Nanobody variants against a Bacillota nucleotidyltransferase domain

The target is a polymerase beta nucleotidyltransferase domain-containing protein from Bacillota, or possibly one domain of it. Its site combines a helical surface, a strand near the C-terminus and adjoining loops.

Target sequence: MNFGISSKSMEMIINTLMGKKEIEKAAIFGSRSMGNYKNGSDIDIVVYGTYITQEIVNQLSIELNELLPLPYYFDIVHYEALTHDGLKEHIDKFSKTFYNIKS

Starting nanobody: QVQLQESGGGLVQAGGSLRLSCAASERSIIFLRMGWYRQAPGKEREFVATIRPNGNTRYADSVKGRFTISRDNAKNTVYLQMNSLKPEDTAVYYCAALDLGSYVADIYWGQGTQVTVSS

Co-folded model of the target and the binder:
Amino acid sequence: MNFGISSKSMEMIINTLMGKKEIEKAAIFGSRSMGNYKNGSDIDIVVYGTYITQEIVNQLSIELNELLPLPYYFDIVHYEALTHDGLKEHIDKFSKTFYNIKS
Amino acid sequence: QVQLQESGGGLVQAGGSLRLSCAASERSIIFLRMGWYRQAPGKEREFVATIRPNGNTRYADSVKGRFTISRDNAKNTVYLQMNSLKPEDTAVYYCAALDLGSYVADIYWGQGTQVTVSS
Repeated sequence: MNFGISSKSMEMIINTLMGKKEIEKAAIFGSRSMGNYKNGSDIDIVVYGTYITQEIVNQLSIELNELLPLPYYFDIVHYEALTHDGLKEHIDKFSKTFYNIKS
Repeated sequence: QVQLQESGGGLVQAGGSLRLSCAASERSIIFLRMGWYRQAPGKEREFVATIRPNGNTRYADSVKGRFTISRDNAKNTVYLQMNSLKPEDTAVYYCAALDLGSYVADIYWGQGTQVTVSS
């Protein structure tokens, strides 16, 4: 499942995540995880890791939205920092993991 | 599960060459995308080079023309030939294996090997 994201773009996303050792897992959520997206829909990514800081989230957002030649808009959330029960429930139930550190 | 062990790092003068090796065990690398990343002090880990199962390669702009990634599937080993080394190449170099066959990128990291380039 490619979430409406090209293979070349997915490779850039994965390489960017690999640069931040604090990120242990990442998943797509929102409309792209449920298949009801349009071409201009944001890509909603949740990242997991107890050592992720807001600075890391901000850096990731800048890299994906402003620095890399990606034709998408990204919304990045840190799972362990979420306080909104509705969003946590959606992510728990419907997100699709695409990146996982095994060792 | 795949276990990765880097070797070949060391101290070298600017303009010199080194060859890094990444030996894999517990699993064949034949169907894995392999890569090298590096982390200099105070910086984030950055992409250096990758080689796909079909042999296709890609490099960071900063190393194109100087570094060559290769794989030897019979030895279950990946190499990084580094030529024309510069002080800014000083970093810990990490081997990575990416299993992309299940729609989830499962990432395996080695422990790293130090490369120090002196002027």

All structures and binding effects here are predicted by computer, and none has been measured. Numbering is sequential along each chain and follows no antibody scheme. Each candidate is built from and compared with the working design, the best so far.

Q: The nanobody's Arg58, in CDR2, forms a salt bridge with target Glu11, and its Ala96, in CDR3, grazes target Met18. What do R58S and A96M do together?

A: They give a much poorer predicted binder. Ser58 has no steady contact. Met96 rests against target Met18 while binder Leu98 leaves it, and binder Arg33 gains a hydrogen bond to target Asn15. The lost charge pair or the rearranged packing could be responsible.

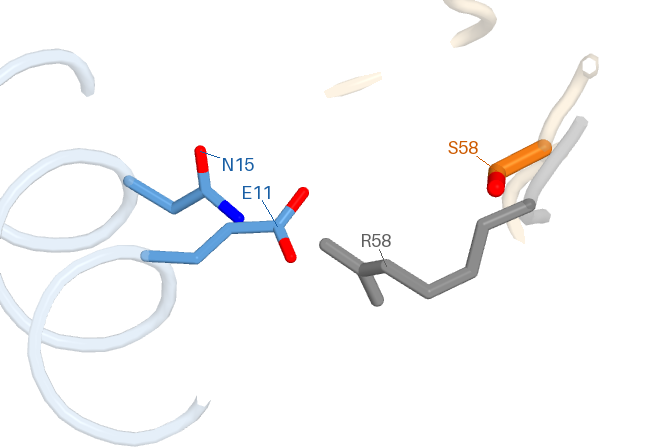
R58S near target Glu11 and Asn15, with the old side chain gray, the new one orange and target residues blue. Dashes in these pictures mark polar contacts in a single prediction; only those that persist from model to model count as bonds in the text.

Q: In CDR3, Ala105 touches target Ile14 and makes backbone hydrogen bonds with target Phe98 and Asn100, while Asp106 lies against target Lys102. How do A105V and D106T fare?

A: The pair is predicted to be very harmful. No reliable binding arrangement emerges, so crowding by two adjacent branched side chains is only a guess.

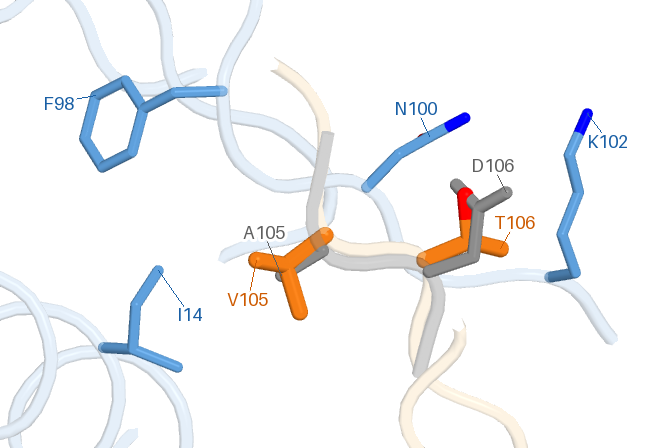
A105V and D106T with target Ile14, Phe98, Asn100 and Lys102.

Q: Binder Arg58 pairs with target Glu11, and Tyr108 in CDR3 packs against target Lys102. What follows from R58H with Y108N?

A: Predicted binding is far poorer, and the nanobody cannot be placed with confidence. Histidine is usually uncharged and asparagine lacks tyrosine's broad ring, so either replacement might remove useful contact.

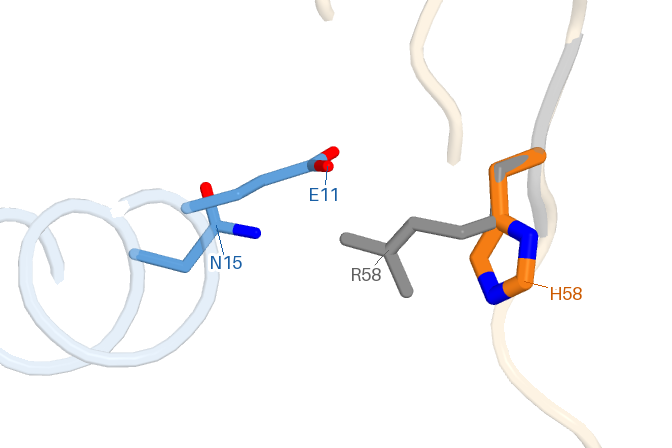
R58H overlaid on the earlier pose, with target Glu11 and Asn15.

Q: Ile107 in CDR3 sits among target Met18, Tyr99 and Ile101, its backbone bonded to target Asn100 and Lys102. What does I107V do?

A: It is predicted to be harmless but no improvement, so Ile107 stays. Valine keeps all those contacts, although binder Trp109 loses its backbone bond with target Ser103. A slightly smaller hydrophobic side chain apparently suffices.

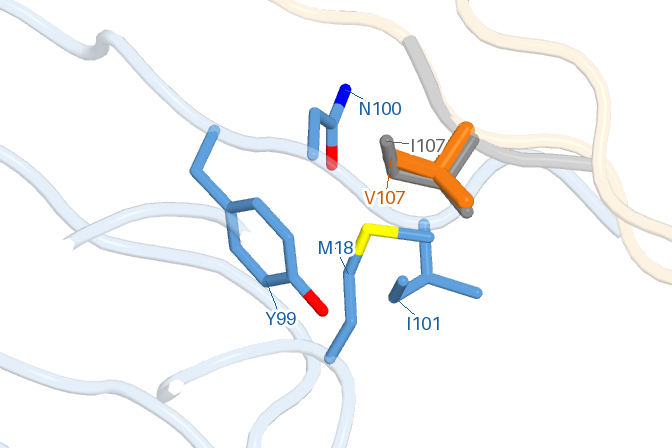
I107V with target Met18, Tyr99, Asn100 and Ile101.

Q: Y108A alone removes the binder ring that lies against target Lys102. How does it compare?

A: This candidate is a much poorer predicted binder, with no dependable pose. The ring probably supports CDR3 by covering the hydrocarbon part of the lysine, which alanine is too small to do.

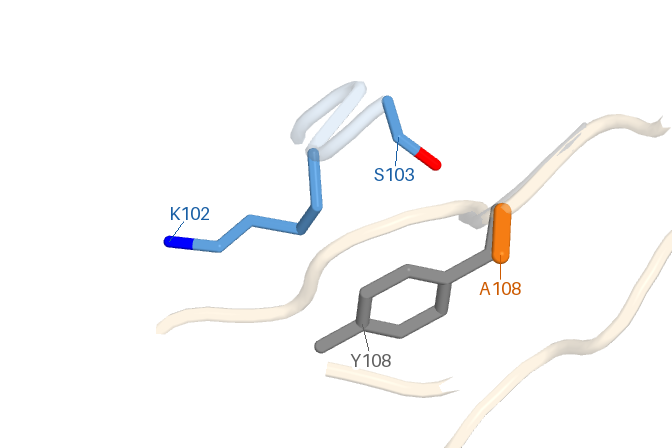
Y108A overlaid on the earlier pose, with target Lys102 and Ser103.

Q: I107R puts arginine where the binder's isoleucine meets target Met18, Tyr99 and Ile101. What happens?

A: The replacement is predicted to be very harmful and leaves the complex uncertain. This nonpolar patch accepts valine but probably cannot accommodate a long, charged side chain.

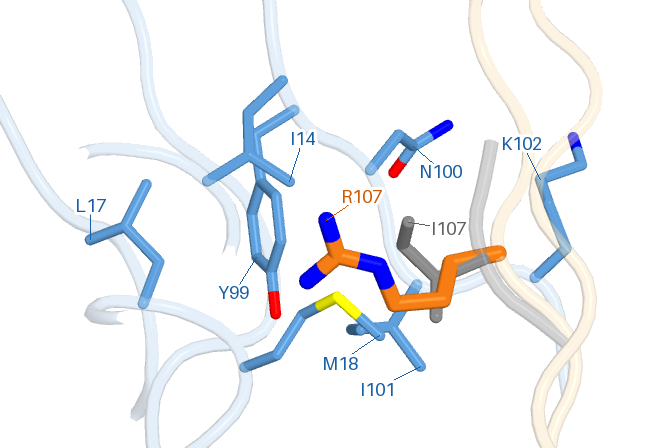
I107R overlaid on the earlier pose, with target residues including Met18, Tyr99 and Ile101.

Q: Arg33 in CDR1 and Arg58 in CDR2 both form salt bridges with target Glu11. What is the effect of R33I with R58Y?

A: The result is a far poorer predicted binder whose placement is unclear. Removing two positive charges near the glutamate is a plausible cause, though their shares cannot be separated.

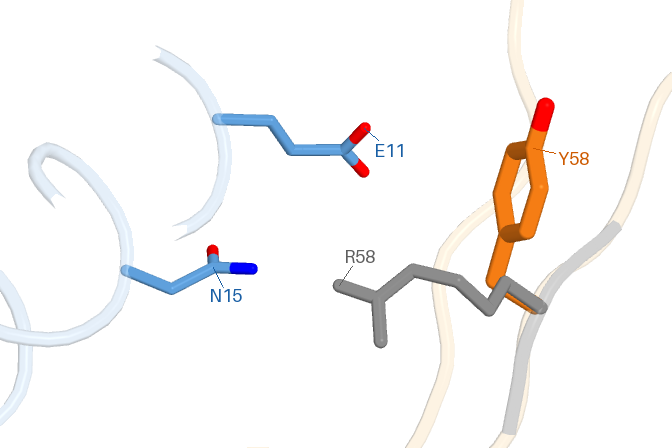
R58Y overlaid on the earlier pose, with target Glu11 and Asn15.

Q: Gly101 in CDR3 makes no lasting contact with the target. What about G101S?

A: It is predicted to be helpful, and this candidate becomes the working design. Ser101 makes no lasting contact either, so the interface offers no explanation. Serine may restrain a loop that glycine leaves flexible.

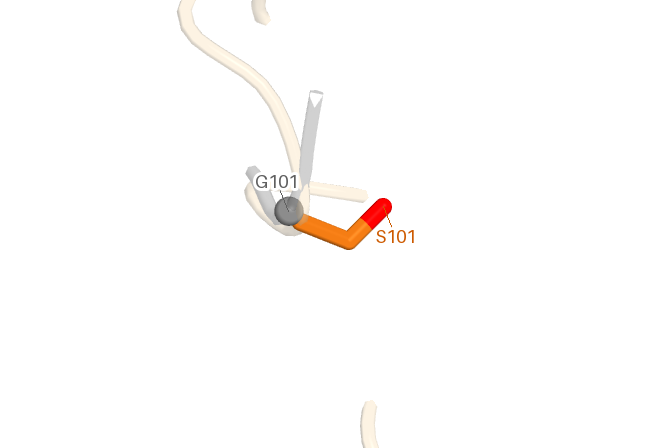
G101S, with no target residue close enough to draw.

Q: Binder Arg58 pairs with target Glu11, and binder Ala105 touches target Ile14 beside the strand. How does R58K with A105Y compare?

A: It is a poorer predicted binder. Lys58 keeps the salt bridge, and Tyr105 keeps alanine's contacts while adding target Met10, but binder Arg45 loses its packing against target Lys21. Tyrosine's bulk or lysine's different geometry may shift the fit.

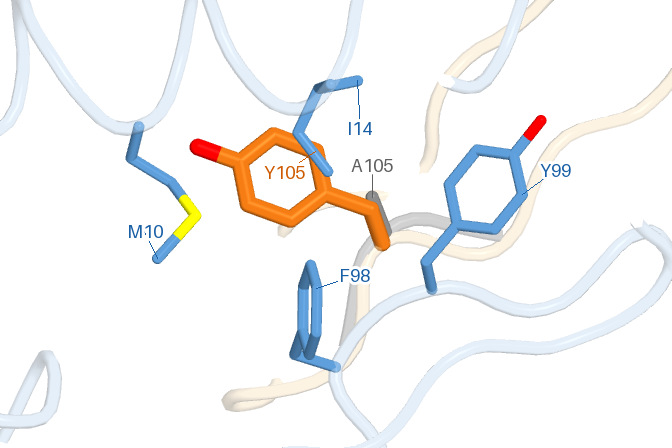
A105Y with target Met10, Ile14, Phe98 and Tyr99.

Q: Val104 in CDR3 rests on target Thr97 and Phe98. What comes of V104T?

A: It is predicted to be very harmful, and no convincing pose results. Threonine has nearly valine's shape, which suggests that trading a methyl for a hydroxyl spoils a hydrophobic contact.

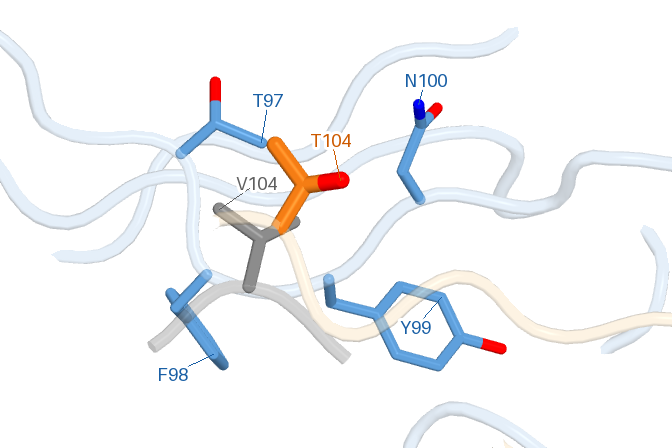
V104T overlaid on the earlier pose, with target Thr97, Phe98, Tyr99 and Asn100.

Q: Arg52 in CDR2 also forms a salt bridge with target Glu11. How does R52K fare?

A: This candidate is a better predicted binder and takes over as the working design. Lys52 has no steady target contact, so no new bond explains the gain. With binder Arg33 and Arg58 already at Glu11, another arginine may have crowded them.

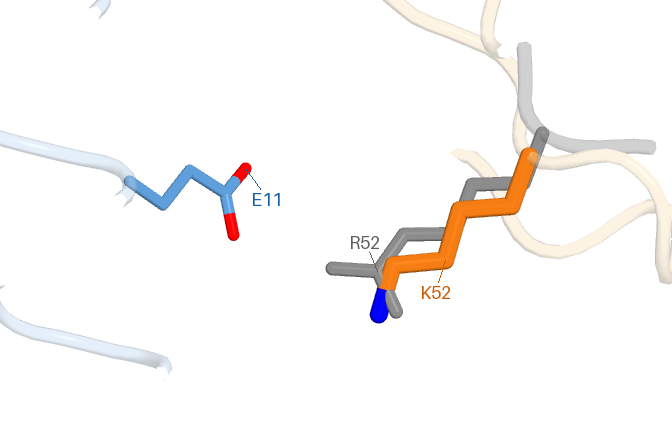
R52K with target Glu11.

Q: Binder Arg33 pairs with target Glu11, and binder Asp106 touches target Lys102. What if R33N and D106N neutralize both?

A: Together they are predicted to be about neutral, and neither is kept. Asn33 gives up the salt bridge, Asn106 still touches Lys102, and binder Trp109 loses its backbone bond to target Ser103. The bridge seems dispensable here, unless the replacements offset each other.

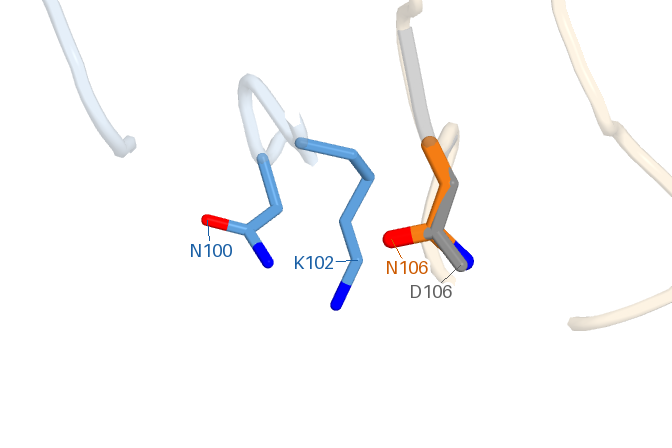
D106N with target Asn100 and Lys102.

Q: D106I swaps the binder's aspartate beside target Lys102 for isoleucine. What is the result?

A: Predicted binding is much poorer. Ile106 still touches Lys102, but binder Glu44 loses packing against target Lys20, and the Trp109 backbone bond goes again. Neutral candidates also lose that bond, so a likelier cause is that a branched, nonpolar group suits this spot beside a lysine poorly.

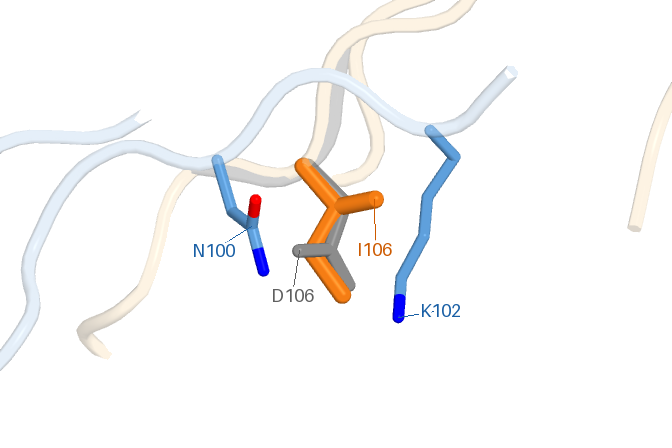
D106I with target Asn100 and Lys102.

Q: Binder Asp106 and Tyr108 both lie against target Lys102. What do D106Q and Y108L do?

A: They make a far poorer predicted binder with no trustworthy pose. Losing the ring could account for this, as with Y108A, though glutamine may contribute.

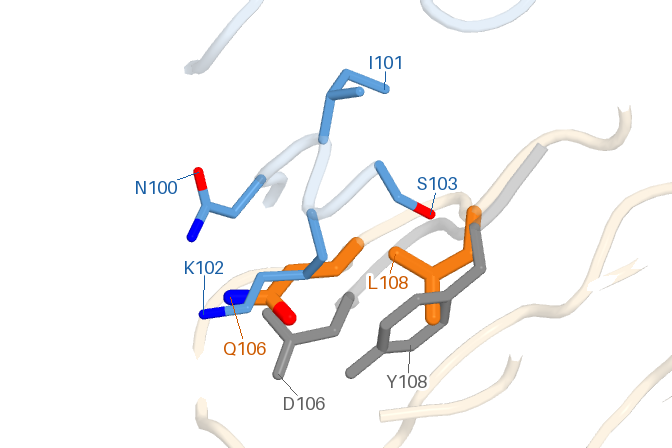
D106Q and Y108L overlaid on the earlier pose, with target Asn100, Ile101, Lys102 and Ser103.

Q: In CDR1, Ile30 has no steady target contact, while Arg33 pairs with target Glu11. How do I30S and R33K compare?

A: The pair is predicted to be helpful, and both enter the working design. Lys33 keeps the salt bridge and Ser30 gains no contact, so the cause is unclear. Serine may suit the loop better, or lysine may fit more easily beside Glu11.

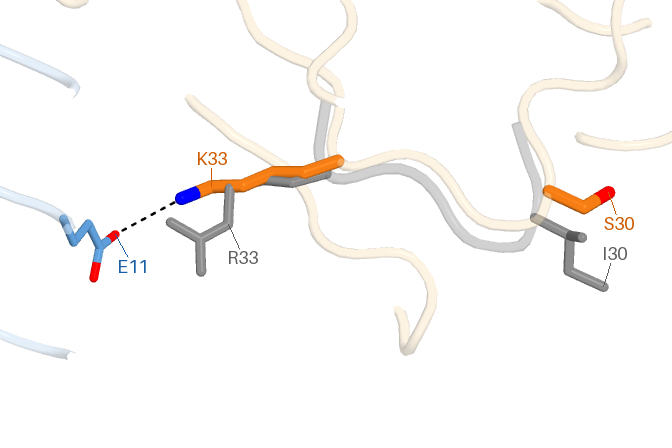
R33K and I30S with target Glu11.

Q: Binder Ala105 touches target Ile14 and pairs its backbone with target Phe98 and Asn100. What does A105N do?

A: It is predicted to be very harmful. Asn105 keeps those contacts and adds a hydrogen bond to the Phe98 backbone, and binder Asp106 gains one to Asn100. However, binder Val104 comes off Phe98, and Trp109 loses its backbone bond to target Ser103. The new polar bonds probably fail to repay the disturbed packing.

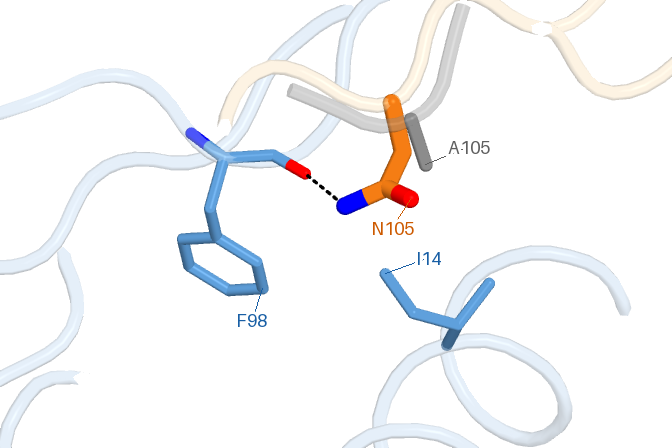
A105N with target Ile14 and Phe98.

The best design overall carries I30S, R33K, R52K and G101S. It is a far better predicted binder than the start, with a confidently modelled interface.

Final sequence: QVQLQESGGGLVQAGGSLRLSCAASERSISFLKMGWYRQAPGKEREFVATIKPNGNTRYADSVKGRFTISRDNAKNTVYLQMNSLKPEDTAVYYCAALDLSSYVADIYWGQGTQVTVSS

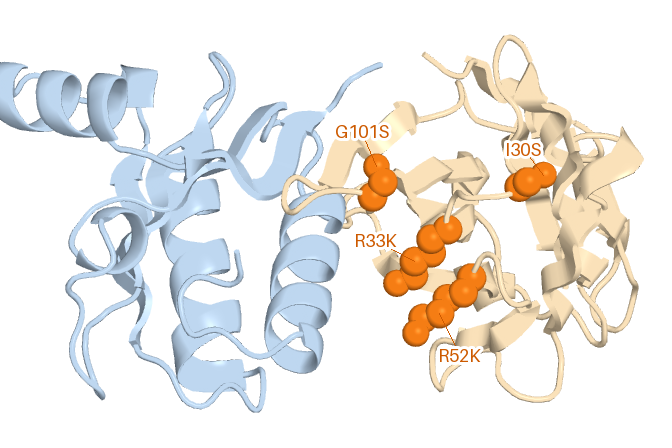
The final complex, with the target pale blue, the binder pale orange and side chains that differ from the start as orange spheres.

The predictions favor a CDR3 that runs along the target's last strand and tail, held by backbone hydrogen bonds from binder Ala105, Ile107 and Trp109. Along it they favor nonpolar valine at 104, small alanine at 105, aspartate or perhaps asparagine at 106, isoleucine or valine at 107, and tyrosine's ring at 108. Binder Tyr37, Leu98, Ile107 and Trp109 surround target Met18, while framework Glu44 pairs with target Lys20.

At target Glu11, the favored partners are binder Arg58 and Lys33, with Lys52 standing free. Away from the contacts, serine is preferred to glycine at binder position 101. The predictions argue against a positive charge at 107, a hydroxyl at 104, isoleucine at 106 and loss of the ring at 108, and probably against enlarging 105 or neutralizing 58.